# Side-chain swaps in a minibinder against a FlgD Ig-like domain

The binder covers a patch of β-strands and bordering loops on a FlgD Ig-like domain-containing protein from *Streptomyces*. Two helices lie across this surface, which mixes hydrophobic, polar and charged side chains. All structures and binding changes described here come from computational modelling, not measurement.

Target sequence: MALDTRNDYEPDEKPSFRMRATNTSSTHCKADFGPKAAVLTIQNDSAEVVWSSKDCPRPGQDLVLNVPAKSAISHTVEWDRTRSEPKCATPPAGRVPAGTYLVELRFPGEPVKPQSFVLKKG

Starting binder: SPEDAEAREEALRLGLRAMMALSQALRERIERRGGASEEDRRIEERLRRILERISEALYEVKESQ

Here is the predicted structure of the unmutated complex.
């Protein structure tokens, strides 16, 4: 499993995070891109978590996809720059400030996949 | 000890901040050039692996609390 994002984003752009599952075997396999299985977490440069895909997933967001033999498939998640809180608690209002952020992908049985990016000032 | 764990967490947070800054500096340099050299790709891979280690260490410290 790999994680891609752009180096930086303008104020009017939503950050996007592309998760890629590669199947190197000779048989098909399944990849779960659901928000609690492939967990995305965003931290600011003080290592404070501002958003996570597991905090308030919408019901029915399970996304288990077939990955053909010797192939790859991807799934992209967009973030609206707002904070989240566990168990759908009400987060602080407004968009996160400009600055450097780290997105991490945690997927079962694999090392964490961090990627940094910048939210530019307006 | 609690003091040792707190000091380790703080060191890891400082390390994370530094590595994020280096990663962004490298990505900006690559963008100015219009592409990554082989040396750039090797450095980027090493930075990513260090970020992985720091991220895992911070996660483990937070989970043990």
């Amino acid at each position: 499993m790999a994680l891609d994002t752009r180096n930086d984003y303008e104020p009017d752009e939503k950050p996007s995070f592309r998760m890629r599952a590669t199947n190197t075997s000779s048989t098909h396999c399944k990849a779960d891109f659901g928000p609690k299985a492939a967990v995305l977490t965003i931290q600011n440069d003080s290592a404070e978590v501002v958003w996570s895909s597991k905090d308030c997933p919408r019901p029915g967001q399970d996304l288990v996809l077939n990955v053909p033999a010797k192939s790859a498939i991807s799934h992209t998640v967009e973030w609206d720059r707002t904070r989240s809180e566990p168990k759908c608690a009400t987060p602080p209002a407004g968009r996160v400030p400009a600055g450097t952020y780290l997105v991490e992908l945690r997927f079962p049985g694999e090392p964490v996949k961090p990627q940094s990016f910048v939210l530019k000032k307006g | 000890s609690p003091e040792d764990a707190e000091a380790r967490e703080e060191a890891l947070r400082l390390g994370l901040r530094a590595m994020m800054a280096l990663s962004q500096a490298l990505r900006e340099r690559i963008e100015r050039r219009g592409g990554a050299s082989e040396e750039d790709r090797r450095i980027e891979e090493r930075l990513r692996r260090i970020l992985e280690r720091i991220s895992e260490a911070l996660y483990e410290v937070k989970e043990s609390q």

Initially, binder Leu16 and Met20 in the first helix and Leu51 in the second gather around target Leu102. Each variant is compared with the parent sequence, the best design up to that point.

## E31P

For E31P, the model expects binding to fall. The swap removes a like-charge pairing between binder Glu31 and target Asp8, but the variant cannot be placed reliably. Proline lacks a backbone amide hydrogen and may disturb the first helix.

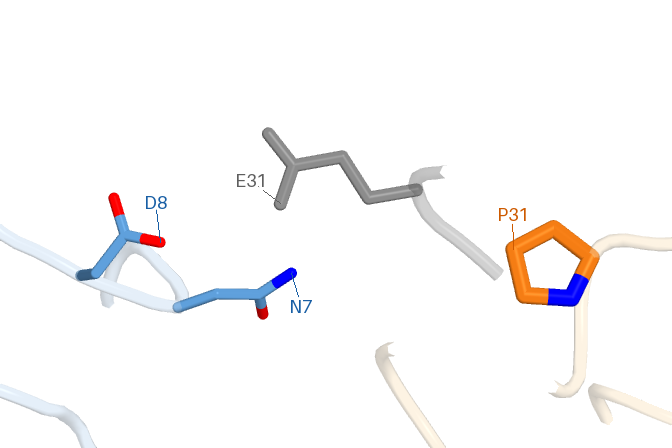
E31P overlaid on the parent pose near target Asn7 and Asp8, with the old side chain gray, the new one orange and target residues blue. Each close-up shows one of several predicted models, with close polar atoms joined by dashes; the text goes by what most predictions agree on, which may be fewer bonds.

## R13W+R27L

R13W+R27L renders the binder far less potent in the prediction. Arg13 hydrogen-bonds to the target backbone at Ser46 and Ala47, and Arg27 at Thr5 and Ser116. The hydrophobic replacements are unlikely to reproduce these bonds, but without a dependable pose neither can be singled out.

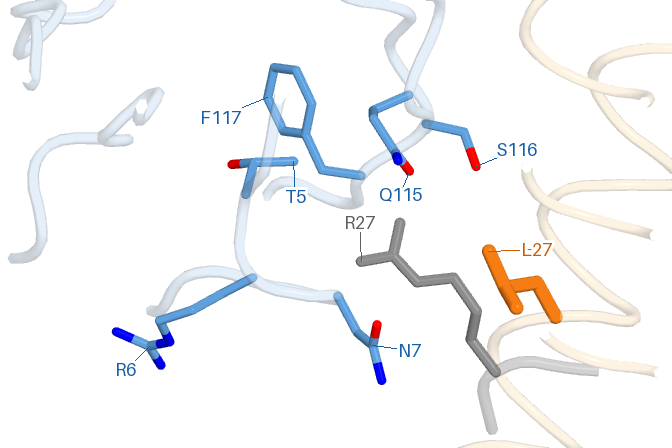
R27L overlaid on the parent pose near target Thr5, Asn7 and Ser116.

## S23N+Q24R

With S23N+Q24R, the binder is expected to bind less tightly. Both original residues hydrogen-bond to target Ser116, and Gln24 also rests against Phe117 and Val118. Larger side chains may upset this fit, though the variant's placement is uncertain.

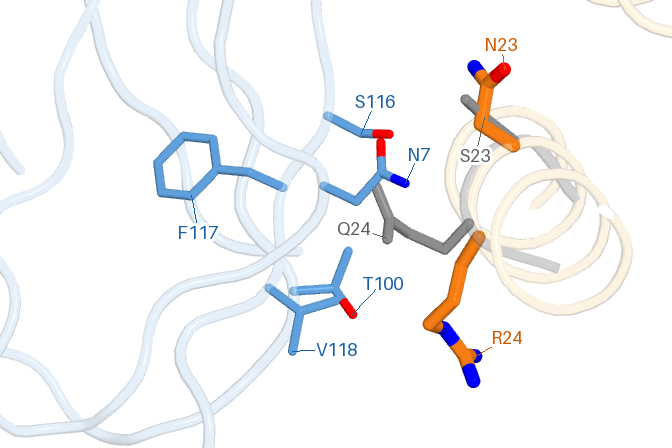
S23N+Q24R overlaid on the parent pose near target Ser116, Phe117 and Val118.

## S23H+Q24I

For S23H+Q24I, predicted binding falls. Isoleucine cannot make the side-chain hydrogen bonds of Gln24, and histidine is bulkier than Ser23. No reliable pose emerges to show which matters.

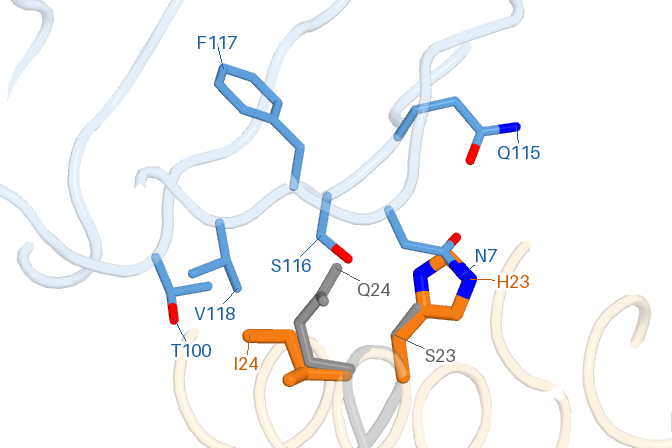
S23H+Q24I overlaid on the parent pose near target Thr100, Ser116 and Val118.

## Q24H

Q24H leaves the binder less potent, according to the model. Histidine's rigid ring may miss the bonds that glutamine makes to target Ser116, although the binding arrangement is unresolved.

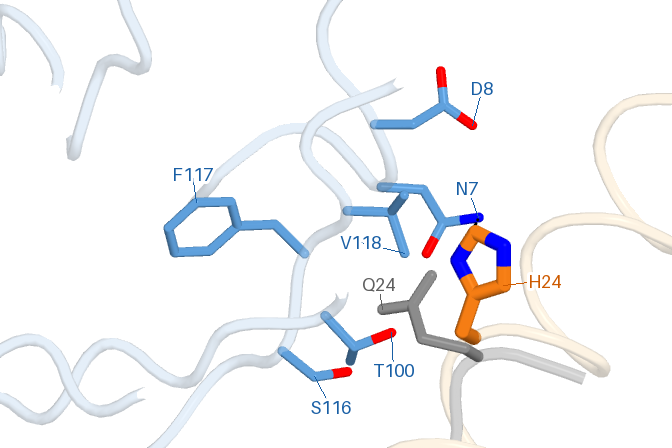
Q24H near target Ser116, Phe117 and Val118.

## R27Y

With R27Y, the binder is expected to bind less tightly. Tyrosine probably cannot replace arginine's bonds to the target backbone at Thr5 and Ser116, and the model settles on no clear alternative pose.

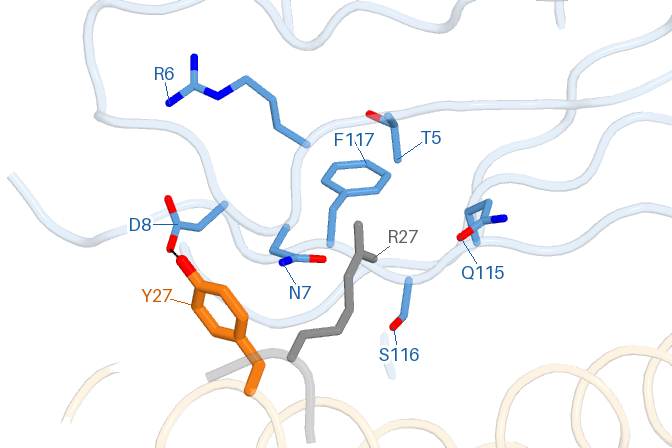
R27Y near target Thr5, Asn7 and Ser116.

## S23K+R48Q

For S23K+R48Q, the model expects binding to rise sharply. Where Ser23 bonded to target Ser116, Lys23 lies along Thr100 and Ser116 and hydrogen-bonds to Asn7. In the second helix, Arg48 only grazed target Pro114 and Gln115, whereas Gln48 bonds to the Pro114 backbone.

The binder also shifts. Its Gln24 now bonds to target Thr100 and its Glu31 forms a salt bridge with Lys120, while its Arg13 loses the bond to Ser46. The gain cannot be divided between the swaps, and both enter the parent sequence.

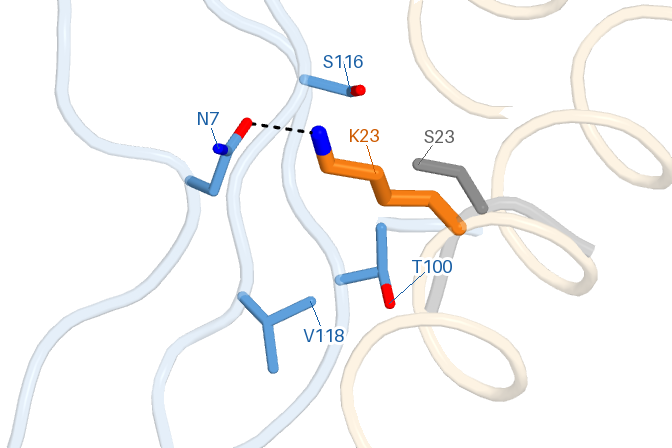
S23K near target Asn7, Thr100, Ser116 and Val118, with the old binder overlaid on the new pose.

## R27F

R27F renders the binder more potent in the model. In the shifted pose, Arg27 touches target Asn7 and Val118 and pairs with Asp8. Phe27 gives up that salt bridge and settles against Asp8, Val118 and Lys120, plausibly covering the valine and the lysine's hydrocarbon stem. Tyrosine was tried before the shift, so the two rings are not directly comparable. Phe27 joins the parent sequence.

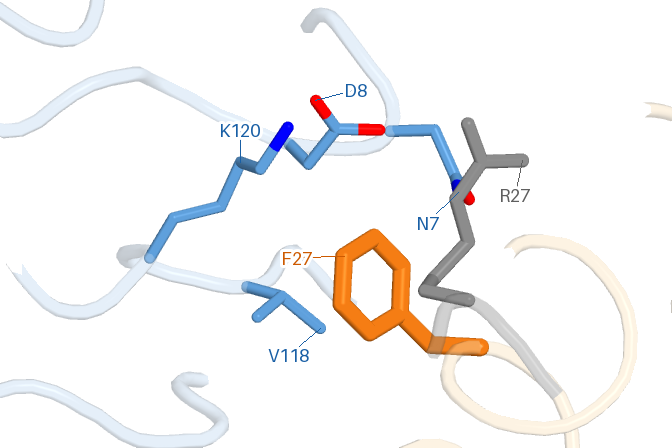
R27F beside target Asp8, Val118 and Lys120.

## E31R

With E31R, the binder is expected to bind much less tightly. Charge reversal removes the salt bridge to target Lys120, and Arg31 finds no lasting partner. Binder Lys23 also loses Asn7 and Thr100, suggesting that the bridge steadies this end of the helix.

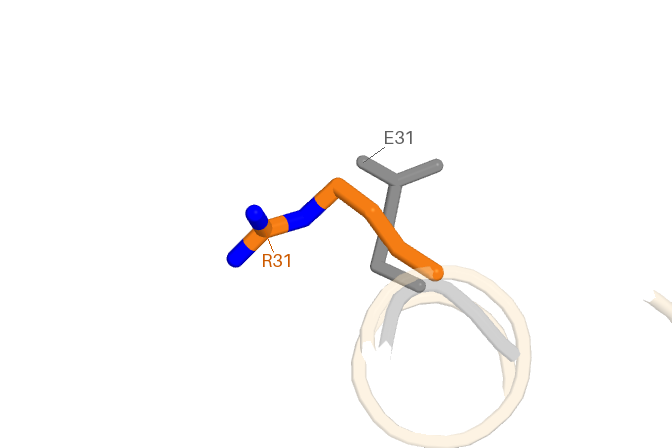
E31R, with the old binder overlaid on the new pose and no target residue close enough to draw.

## M20F

For M20F, predicted binding falls steeply. Phenylalanine meets the same target residues as methionine: Asn44, Asp45, Thr100, Tyr101 and Leu102. However, binder Leu16 loses Leu102, and binder Arg17 and Ser55 lose Ser46 and Val112. The rigid ring may prop the helices away from a site that flexible methionine fits.

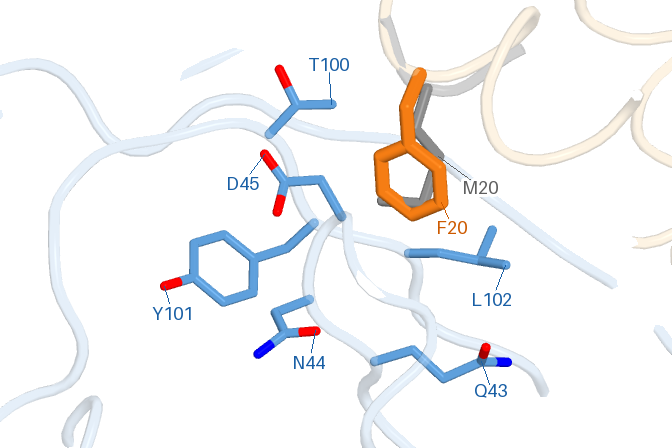
M20F among target Asn44, Asp45, Thr100, Tyr101 and Leu102.

## K23Y

K23Y makes the binder far less potent in the prediction. Lys23 bonds to target Asn7 and lies against Thr100, Ser116 and Val118, but Tyr23 only brushes Ser116. The pose moves, breaking the bond from binder Gln24 to Thr100. A broad ring seems ill suited to this space.

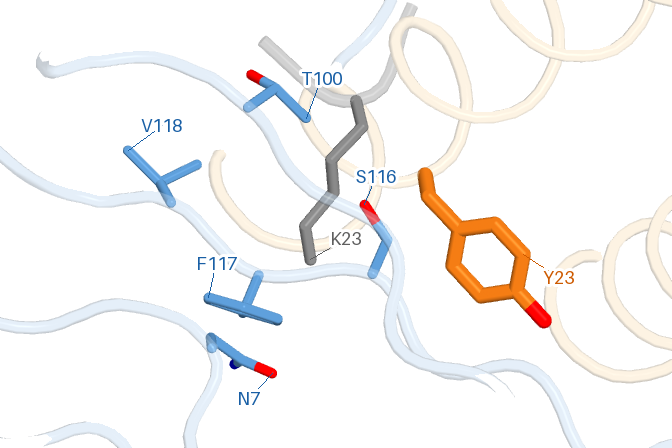
K23Y near target Asn7, Thr100, Ser116 and Val118.

## R17K

With R17K, the binder is expected to bind about as tightly. Lysine keeps arginine's positive charge and its contact with target Ser46. It also touches Ala47, to no evident benefit, and the parent retains Arg17.

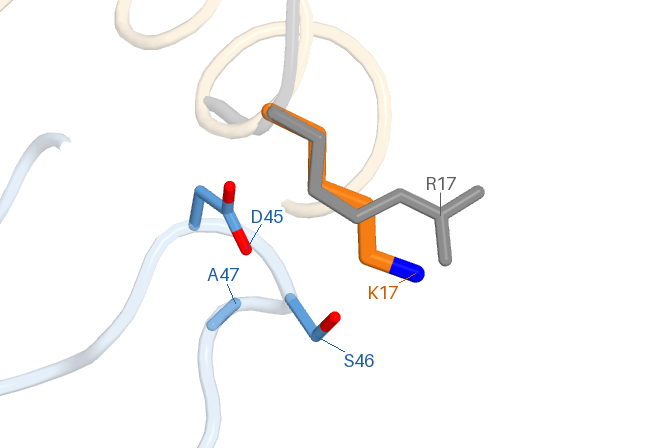
R17K beside target Ser46 and Ala47.

## K23T+E31D

For K23T+E31D, the model expects a large fall in binding. Thr23 keeps only target Ser116 among lysine's partners. Asp31 preserves the bridge to Lys120 but sits near the like-charged Asp8, and binder Phe27 loses Asp8, Val118 and Lys120. Either shortened side chain could be responsible.

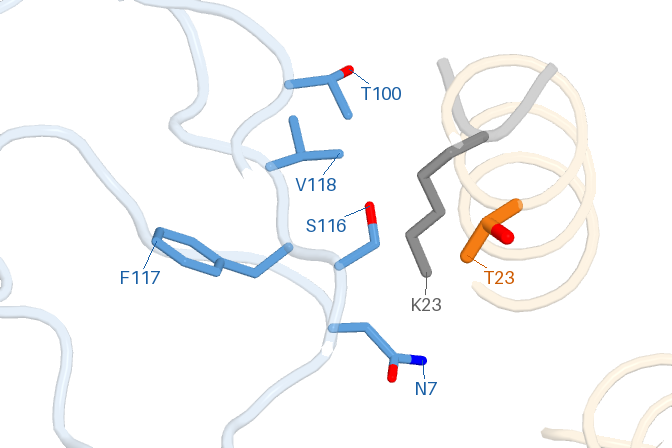
K23T near target Asn7, Thr100 and Ser116.

## M19A+Q24S

M19A+Q24S leaves predicted potency essentially unchanged. Neither residue at position 19 makes sustained target contact, and Ser24 preserves glutamine's hydrogen bond to target Thr100. Neither swap is carried forward.

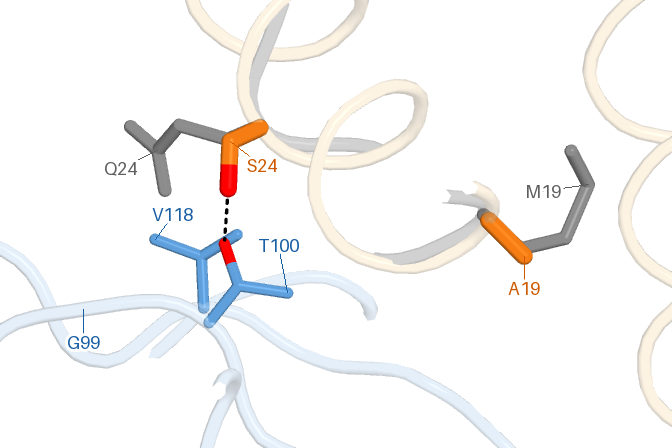
M19A+Q24S, with target Gly99, Thr100 and Val118 drawn.

## Q24S+R53S

With Q24S+R53S, the binder is expected to bind less tightly. Ser24 again bonds to target Thr100, and position 53 stays off the interface, so contacts do not explain the decline. Serine may weaken the second helix, but neither swap is tested alone.

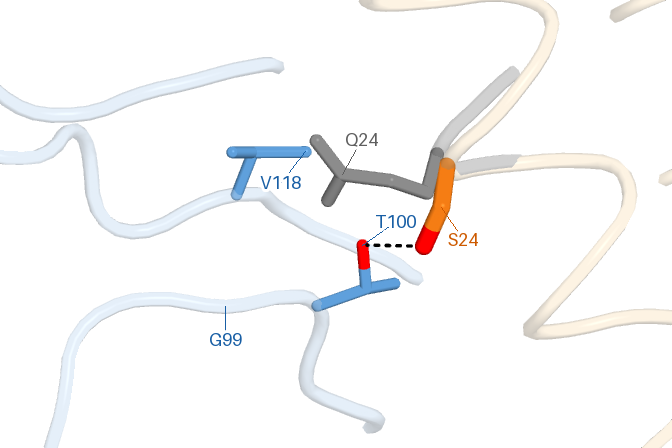
Q24S near target Gly99, Thr100 and Val118.

## A25E

For A25E, the model expects binding to hold. Neither side chain engages the target steadily, and binder Leu51 loses contact with target Pro114 at no apparent cost. The parent keeps Ala25.

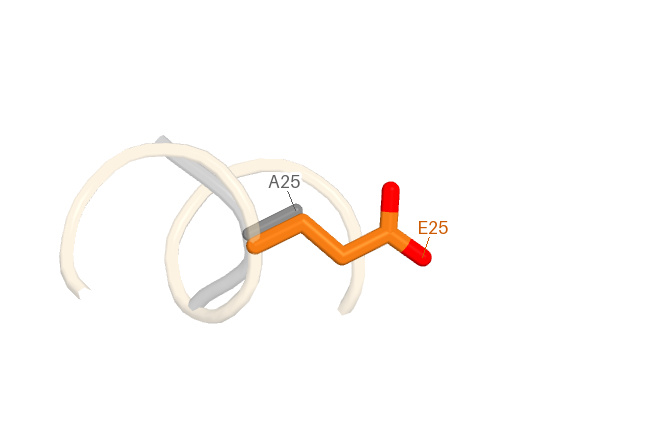
A25E, with no target residue close enough to draw.

## Q24P

Q24P renders the binder far less potent in the model. Proline trades the hydrogen bond to target Thr100 for contact with Val118, and neighbouring binder Lys23 loses Asn7 and Thr100. A mid-helix proline probably distorts this stretch.

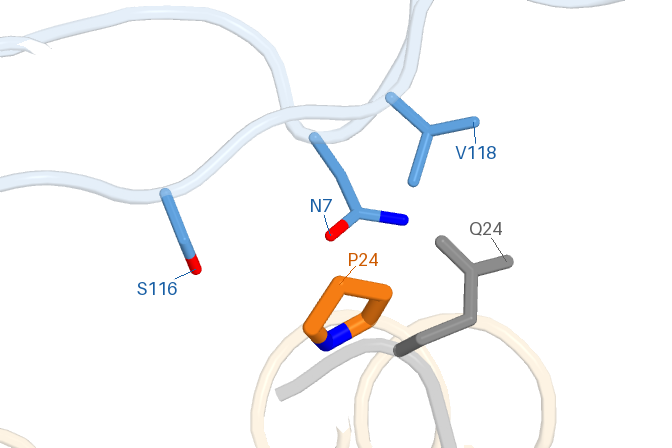
Q24P near target Asn7, Ser116 and Val118, with the old binder overlaid on the new pose.

## The resulting design

The best design carries S23K+R27F+R48Q. Its interface is modelled with confidence, and its predicted binding is far stronger than that of the starting binder.

Final binder: SPEDAEAREEALRLGLRAMMALKQALFERIERRGGASEEDRRIEERLQRILERISEALYEVKESQ

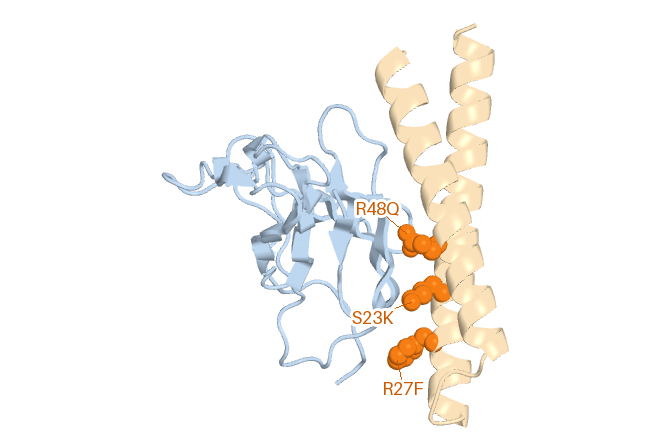
The final complex, with the target pale blue, the binder pale orange and side chains that differ from the start as orange spheres.

## What the target wants from a binder

The predictions favor a hydrophobic centre around target Leu102, supplied by binder Leu16, Leu51 and a flexible Met20. Further along the first helix, they favor a long, slender lysine at 23 reaching target Asn7, a hydrogen-bonding residue at 24 for Thr100, phenylalanine at 27 over Val118, and glutamate at 31 opposite Lys120.

In the second helix, Gln48 bonds to the target's Pro114 backbone, although its benefit is seen only together with Lys23. Binder Ser55 and Glu56 bond to target Glu104 and the Val112 backbone, and binder Tyr59 rests on Arg106, but these three positions are untested.

Binder position 17 tolerates lysine and position 25 glutamate. The predictions argue against aromatic rings at 20 or 23, a positive charge at 31, and proline at 24 or 31.